Designing a nanobody against a bacterial acylphosphatase

Our target is a bacterial acylphosphatase: MTATWQIVVHGLVQGVGFRAACVVEARRIGLAGWVRNRRDGTVEAIAHGEAEQLLALCEWMRQGPPGAQVSSCDVDRTWVAELPLKGFEQRASI

Our starting nanobody, numbered sequentially along the chain rather than by an antibody scheme, is: QVQLVESGGGLVQAGGSLRLSCAASGSTSRLYVMGWYRQAPGKQRELVAAISRSGMTTYADSVKGRFTLSRDNAKNTVYLQMNSLKPEDTAVYYCNVLQGTKYWGQGTQVTVSS

A model of the two together, with the target as the first chain:
Amino acid sequence: MTATWQIVVHGLVQGVGFRAACVVEARRIGLAGWVRNRRDGTVEAIAHGEAEQLLALCEWMRQGPPGAQVSSCDVDRTWVAELPLKGFEQRASI
Amino acid sequence: QVQLVESGGGLVQAGGSLRLSCAASGSTSRLYVMGWYRQAPGKQRELVAAISRSGMTTYADSVKGRFTLSRDNAKNTVYLQMNSLKPEDTAVYYCNVLQGTKYWGQGTQVTVSS
């Protein structure tokens, strides 16, 4: 059973290597999708895979890499991907 | 290496309840997700429920509202409370953890009689 989740972390999450670490972790877990910074100071991931894998990424993102201070993690489990996601990559900030 | 020990299976009448337990030991520092799968004879193993270290859960549609998964992080143990059991819940229930790869317990039989 696969799904696509939007995961948004708040706090001291930009400028700490969060996106690069997230790409490494998501690939290790086996998820497809992407991660980016947002102008509001958050880090956003769109991840696709099995529910267990998605829970694992969420759990990792609540902690983040060394230097991150995550204050909250919002998860939208009803996200609908527009196109099939393949691999996991960093995307341009918005 | 992670070892998983399940307990709590058995025979129960339809409408009854059981509570399964699974304790993890070994290299447990990255047990982000623990859960339960089940396999009925002649069927593929299917996800029943999973729970993250922080308590986020997912449930198969067929068990939502009847089963509750909880986790004791100090003991690296998960508990599956199964209420309102139906004959179609009859299966071998396997504890699992996702830690790079999936690790499985030996399985515990749940049999629900009508």

Every structure you meet here, and every gain, loss or tie, is a computational estimate rather than a measurement.

We begin with V to R at position 33, I to E at 51, R to S at 53 and L to Y at 98 in the binder: likely a far poorer binder than the starting design, our current lead. No reliable pose emerges. V33 lies against the target's E52, L55 and A56, where a long, charged arginine may not fit, though any of these substitutions could contribute.

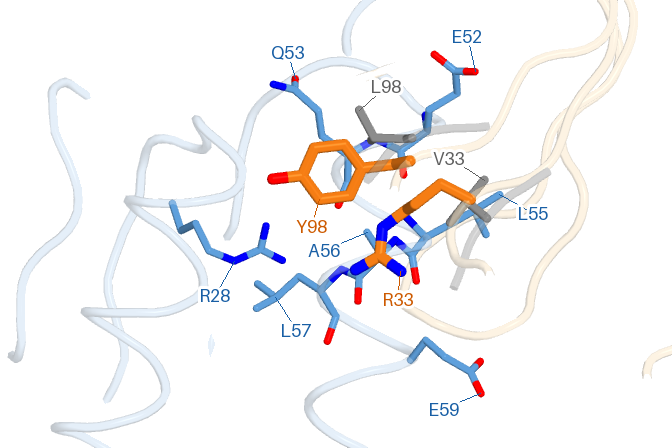
V to R at 33 and L to Y at 98, overlaid on the lead's pose near target E52, L55 and A56, with old side chains gray, new ones orange and target residues blue. In every panel, a dashed line is a polar contact in that particular model; the discussion ignores those that don't recur across predictions.

Y to E at position 32 with I to F at 51, applied to the lead, yields a much looser predicted binder. Residue 32 trades packing on target E59 for a salt bridge to R28, while 51 still only grazes L55. The pose shifts, and binder N96 loses its hydrogen bond to target E52. A new salt bridge is no guarantee of progress.

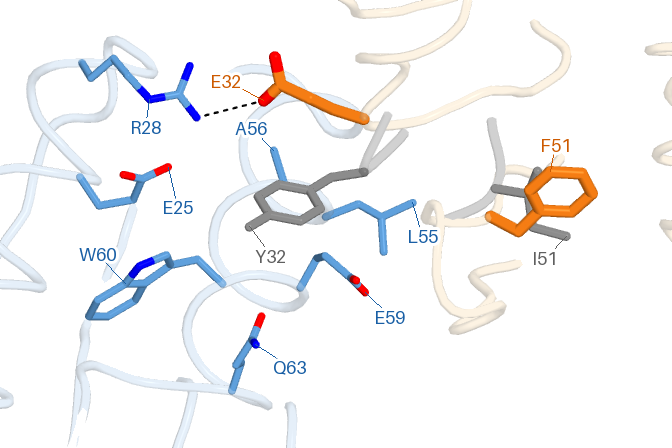
Y to E at 32 and I to F at 51, with target R28, L55 and E59.

Introducing R to A at position 30, Y to N at 32, N to K at 96 and G to Q at 100 keeps predicted affinity about level, so the lead stays. Binder residue 30 loses its salt bridge to target E25, but also escapes the like charge of R28. Binder 96 and 102 both let go of target E52, so those polar links seem dispensable here.

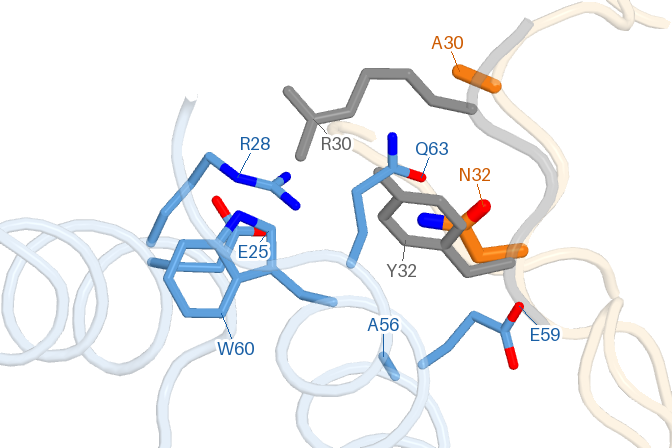
Y to N at 32 and R to A at 30, with target E25, R28 and E59.

The variant with R to H at position 30, S to L at 52, S to K at 54 and L to Q at 98 is one to drop: it is predicted to bind far worse, with no dependable pose. The original CDR2 serines hydrogen-bond to target E59, and S54 also to R62. Longer side chains may crowd that spot.

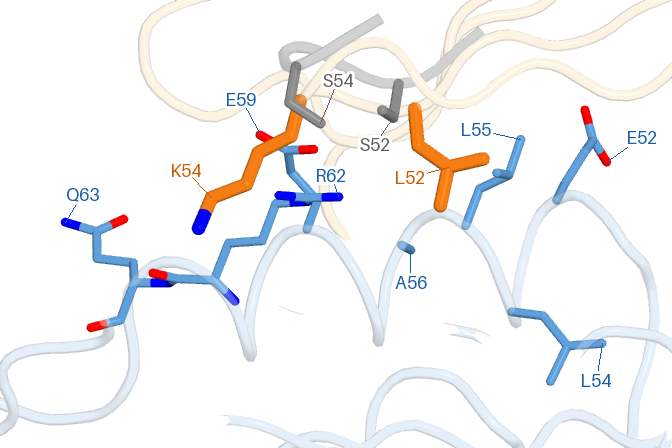
S to K at 54 and S to L at 52, overlaid on the lead's pose near target E59 and R62.

For V to Y at position 33 with S to K at 52, binding probably deteriorates sharply. Again the model cannot place the binder. Both substitutions enlarge small residues facing the target helix that carries L55 and E59, so I suspect a lack of room.

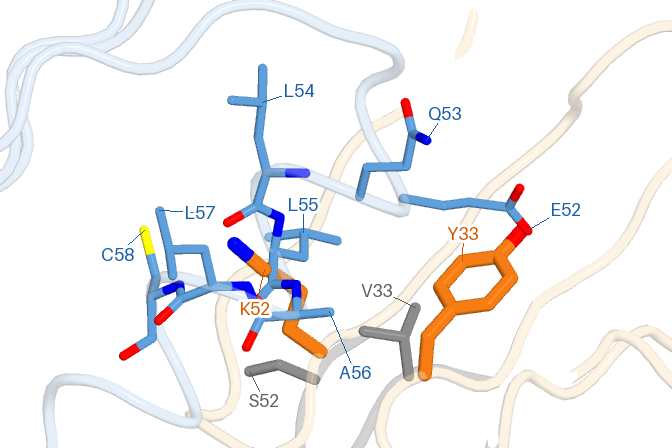
V to Y at 33 and S to K at 52, overlaid on the lead's pose near target E52, L55 and A56.

Next, V to F at position 33 and G to F at 100: likely a far poorer binder, with no trustworthy pose. G100 only brushes target R28, whereas V33 sits directly on the helix, making the ring at 33 the likelier culprit.

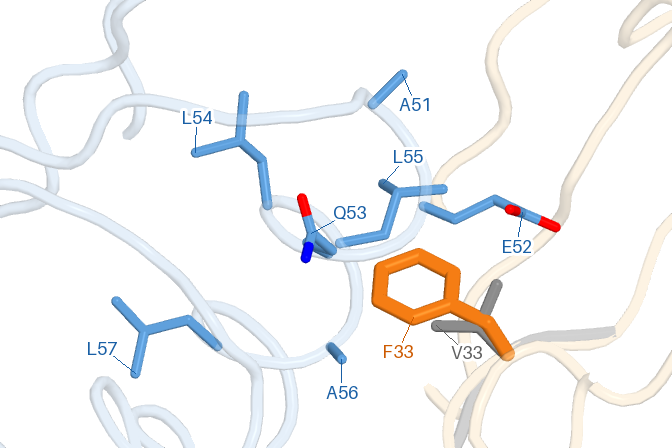
V to F at 33, overlaid on the lead's pose near target E52, L55 and A56.

Y to L at position 32 with S to Y at 54 yields a much looser binder in the model. L32 still rests on target E59. Y54 packs on E59 and R62 but loses the serine's hydrogen bonds to them, and binder S52 loses its bond to E59. Packing seems a poor replacement for that network.

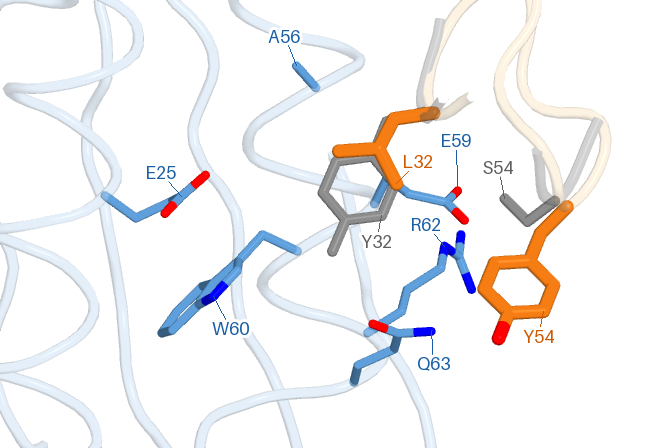
S to Y at 54 and Y to L at 32, with target E59 and R62.

Introducing L to Y at position 98 and Q to P at 99 leaves expected affinity about the same, and we keep the lead. Y98 retains the leucine's contacts with target E52 and Q53, adds I29 and A56, and hydrogen-bonds to the I29 backbone. Residue 99 stays out of contact. Binder N96 and K102 lose their links to E52, perhaps offsetting the gain.

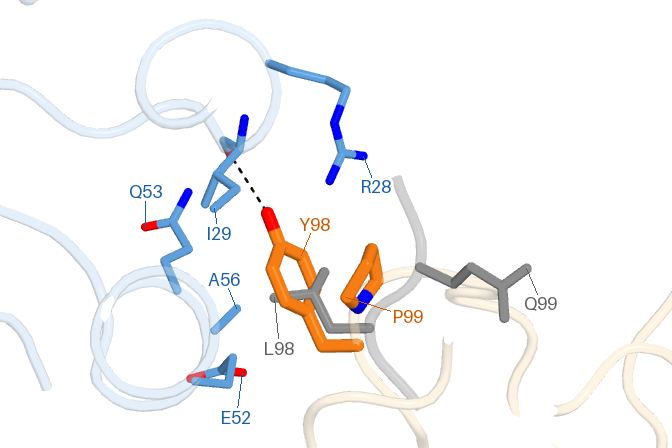
L to Y at 98 and Q to P at 99, with target I29, E52, Q53 and A56.

The variant with N to L at position 96 and L to Y at 98 is a keeper: predicted to bind better, it becomes the current lead. L96 packs on target E52 instead of hydrogen-bonding to it, and Y98 covers E52 and A56. Binder L47 also reaches target A51. Glutamate has a nonpolar stem, and covering it may pay, although leucine's contribution is not isolated.

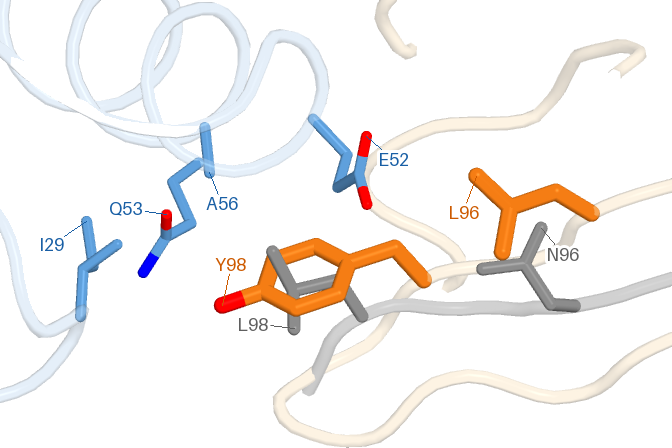
L to Y at 98 and N to L at 96, with target E52 and A56.

For V to A at position 33 with R to Y at 53, binding probably persists unchanged, and the lead stands. A33 holds target E52 and L55 but gives up A56, which binder Y32 picks up. Y53 meets target E59 more lightly than arginine does. A smaller nonpolar residue seems tolerable at 33.

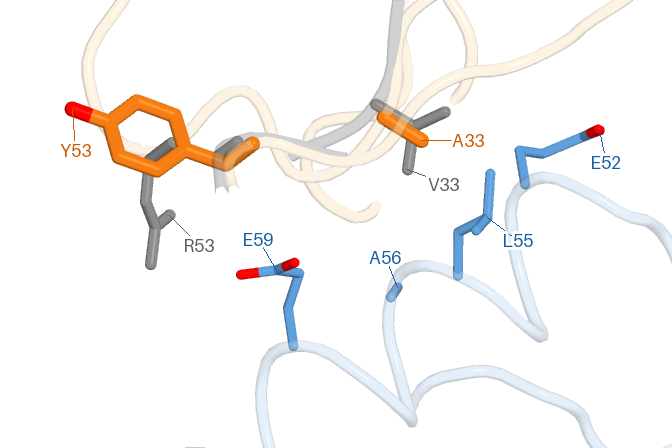
V to A at 33 and R to Y at 53, with target E52, L55, A56 and E59.

Now V to N at position 33 and K to H at 102: likely a far poorer binder than the current lead. N33 only skims valine's patch, which may suit a polar amide badly. H102 exchanges salt bridges to target E50 and E52 for a hydrogen bond to E52, so the blame may be shared.

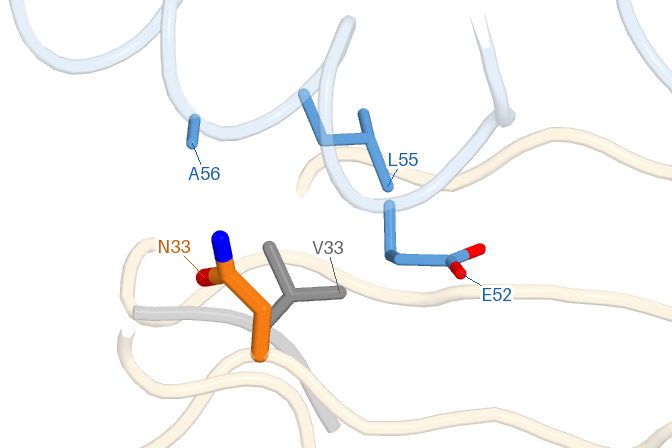
V to N at 33, with target E52, L55 and A56.

A to R at position 50, S to G at 52, R to N at 53 and L to G at 96 together yield a much looser predicted binder, with no convincing pose. Arginine brings bulk and charge beside target L55, while the glycines remove side chains that touch L55, E59 and E52. We cannot separate these effects.

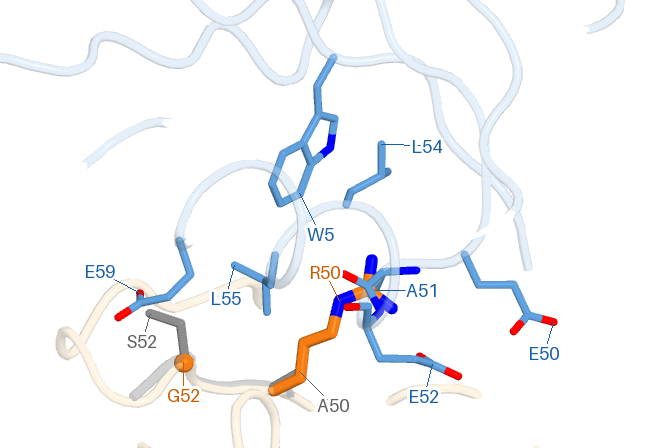
A to R at 50 and S to G at 52, overlaid on the lead's pose near target L55 and E59.

Introducing R to W at position 53 and T to Y at 57 roughly preserves computed affinity, leaving the lead in place. W53 has only slight contact with target E59. Residue 57 keeps its hydrogen bond to target R77 through its own backbone, which may explain why a different side chain is tolerated.

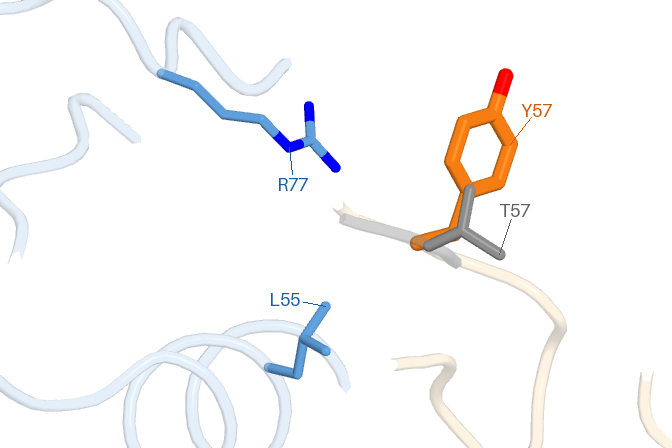
T to Y at 57, with target L55 and R77.

The variant with Y to P at position 32 and R to Y at 53 is one to keep, predicted to bind better, and is our new lead. Residue 32 goes from grazing target R28 to no steady contact. Y53 packs on target E59 as arginine does, and binder S54 gains packing on R62. These contacts explain little; proline might stiffen CDR1, but that is conjecture.

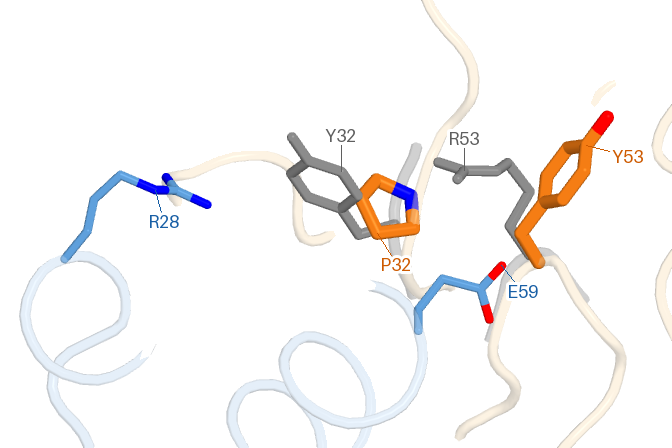
R to Y at 53 and Y to P at 32, with target R28 and E59.

For M to L at position 56, T to I at 57, T to V at 58 and K to N at 102, binding probably improves, and this variant takes the lead. L56 keeps target L55 and C58, exchanging V75 for W5 and R77. V58 extends from W5 to A51 and L55, and I57 retains the backbone bond to R77. N102 replaces lysine's salt bridges with a hydrogen bond to target E52, and binder S52 loses its bond to E59. Better coverage of a hydrophobic patch plausibly outweighs those losses.

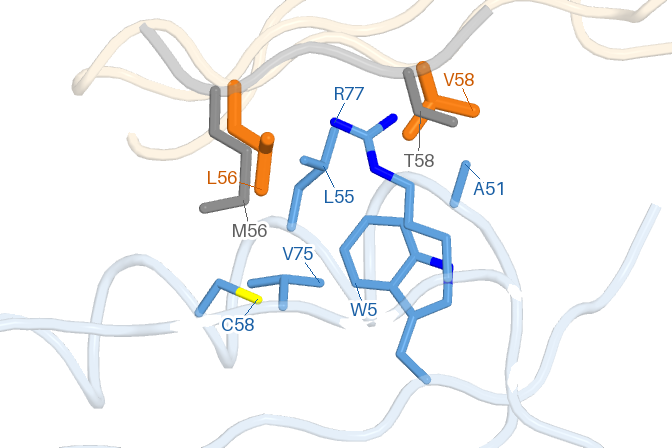
M to L at 56 and T to V at 58, with target W5, A51, L55, C58, V75 and R77.

Take V to L at position 33 and L to Y at 96: likely a poorer binder, so the lead stays. L33 keeps valine's partners, but Y96 hardly reaches target E52. Binder Y37 loses its packing on E52 and N102 its hydrogen bond, suggesting that the extra bulk disturbs the fit.

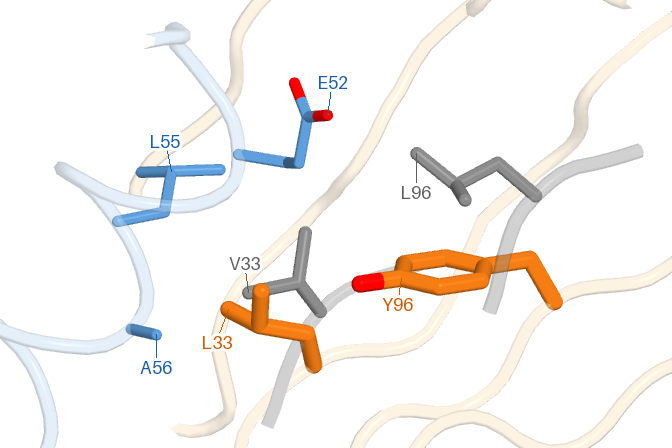
V to L at 33 and L to Y at 96, with target E52, L55 and A56.

Y to T at position 53 with L to I at 56 yields a looser predicted binder, and we set it aside. T53 scarcely touches target E59. I56 keeps L55 but loses W5, C58 and R77, perhaps because isoleucine branches closer to the backbone. Binder S52 regains its bond to E59, apparently without making up the difference.

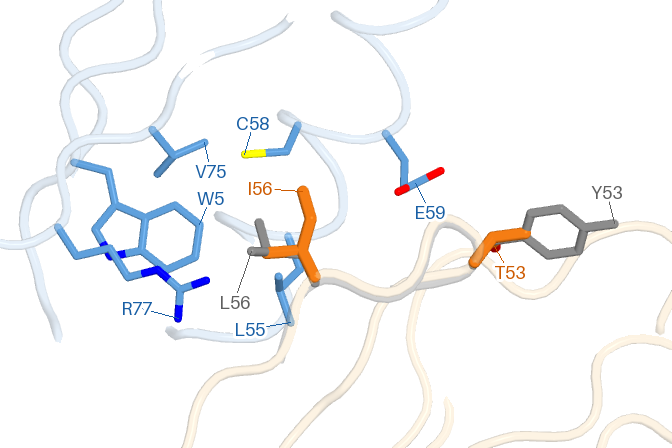
L to I at 56 and Y to T at 53, with target W5, L55, C58, E59 and R77.

Our best design therefore carries P32, Y53, L56, I57, V58, L96, Y98 and N102. It has a confidently modelled interface and is predicted to bind far better than the start: QVQLVESGGGLVQAGGSLRLSCAASGSTSRLPVMGWYRQAPGKQRELVAAISYSGLIVYADSVKGRFTLSRDNAKNTVYLQMNSLKPEDTAVYYCLVYQGTNYWGQGTQVTVSS

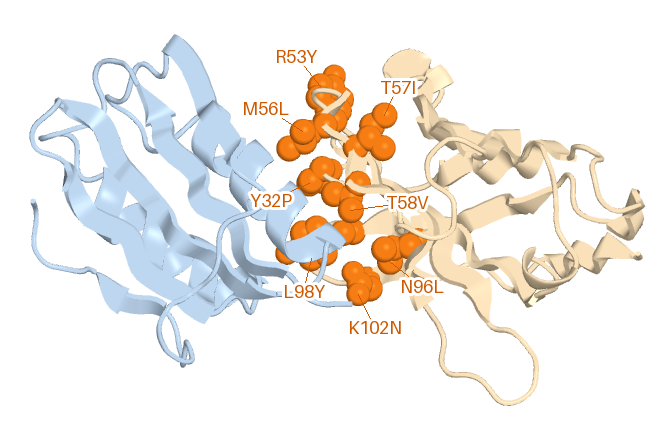
The final complex, with the target pale blue, the binder pale orange and side chains that differ from the start as orange spheres.

So what does this target want? The predictions favor close packing along its helix from A51 to R62 and on neighboring W5. On the binder, that means a small nonpolar residue at 33, and leucine at 56 with valine at 58 over target W5 and L55. Leucine at 96 covers target E52, with Y37 and N102 supplying hydrogen bonds, while Y98 rests on A56. Serine suits 52, against target L55, and 54, where it hydrogen-bonds to E59 and R62. Positions 53 and 57 are more forgiving, with 57 holding target R77 through its backbone.

The predictions disfavor larger or polar residues at 33, replacing either serine, and trading away packing at 56 or 96, although those substitutions always come in company. On this acidic helix, they seem to reward fit more than extra salt bridges.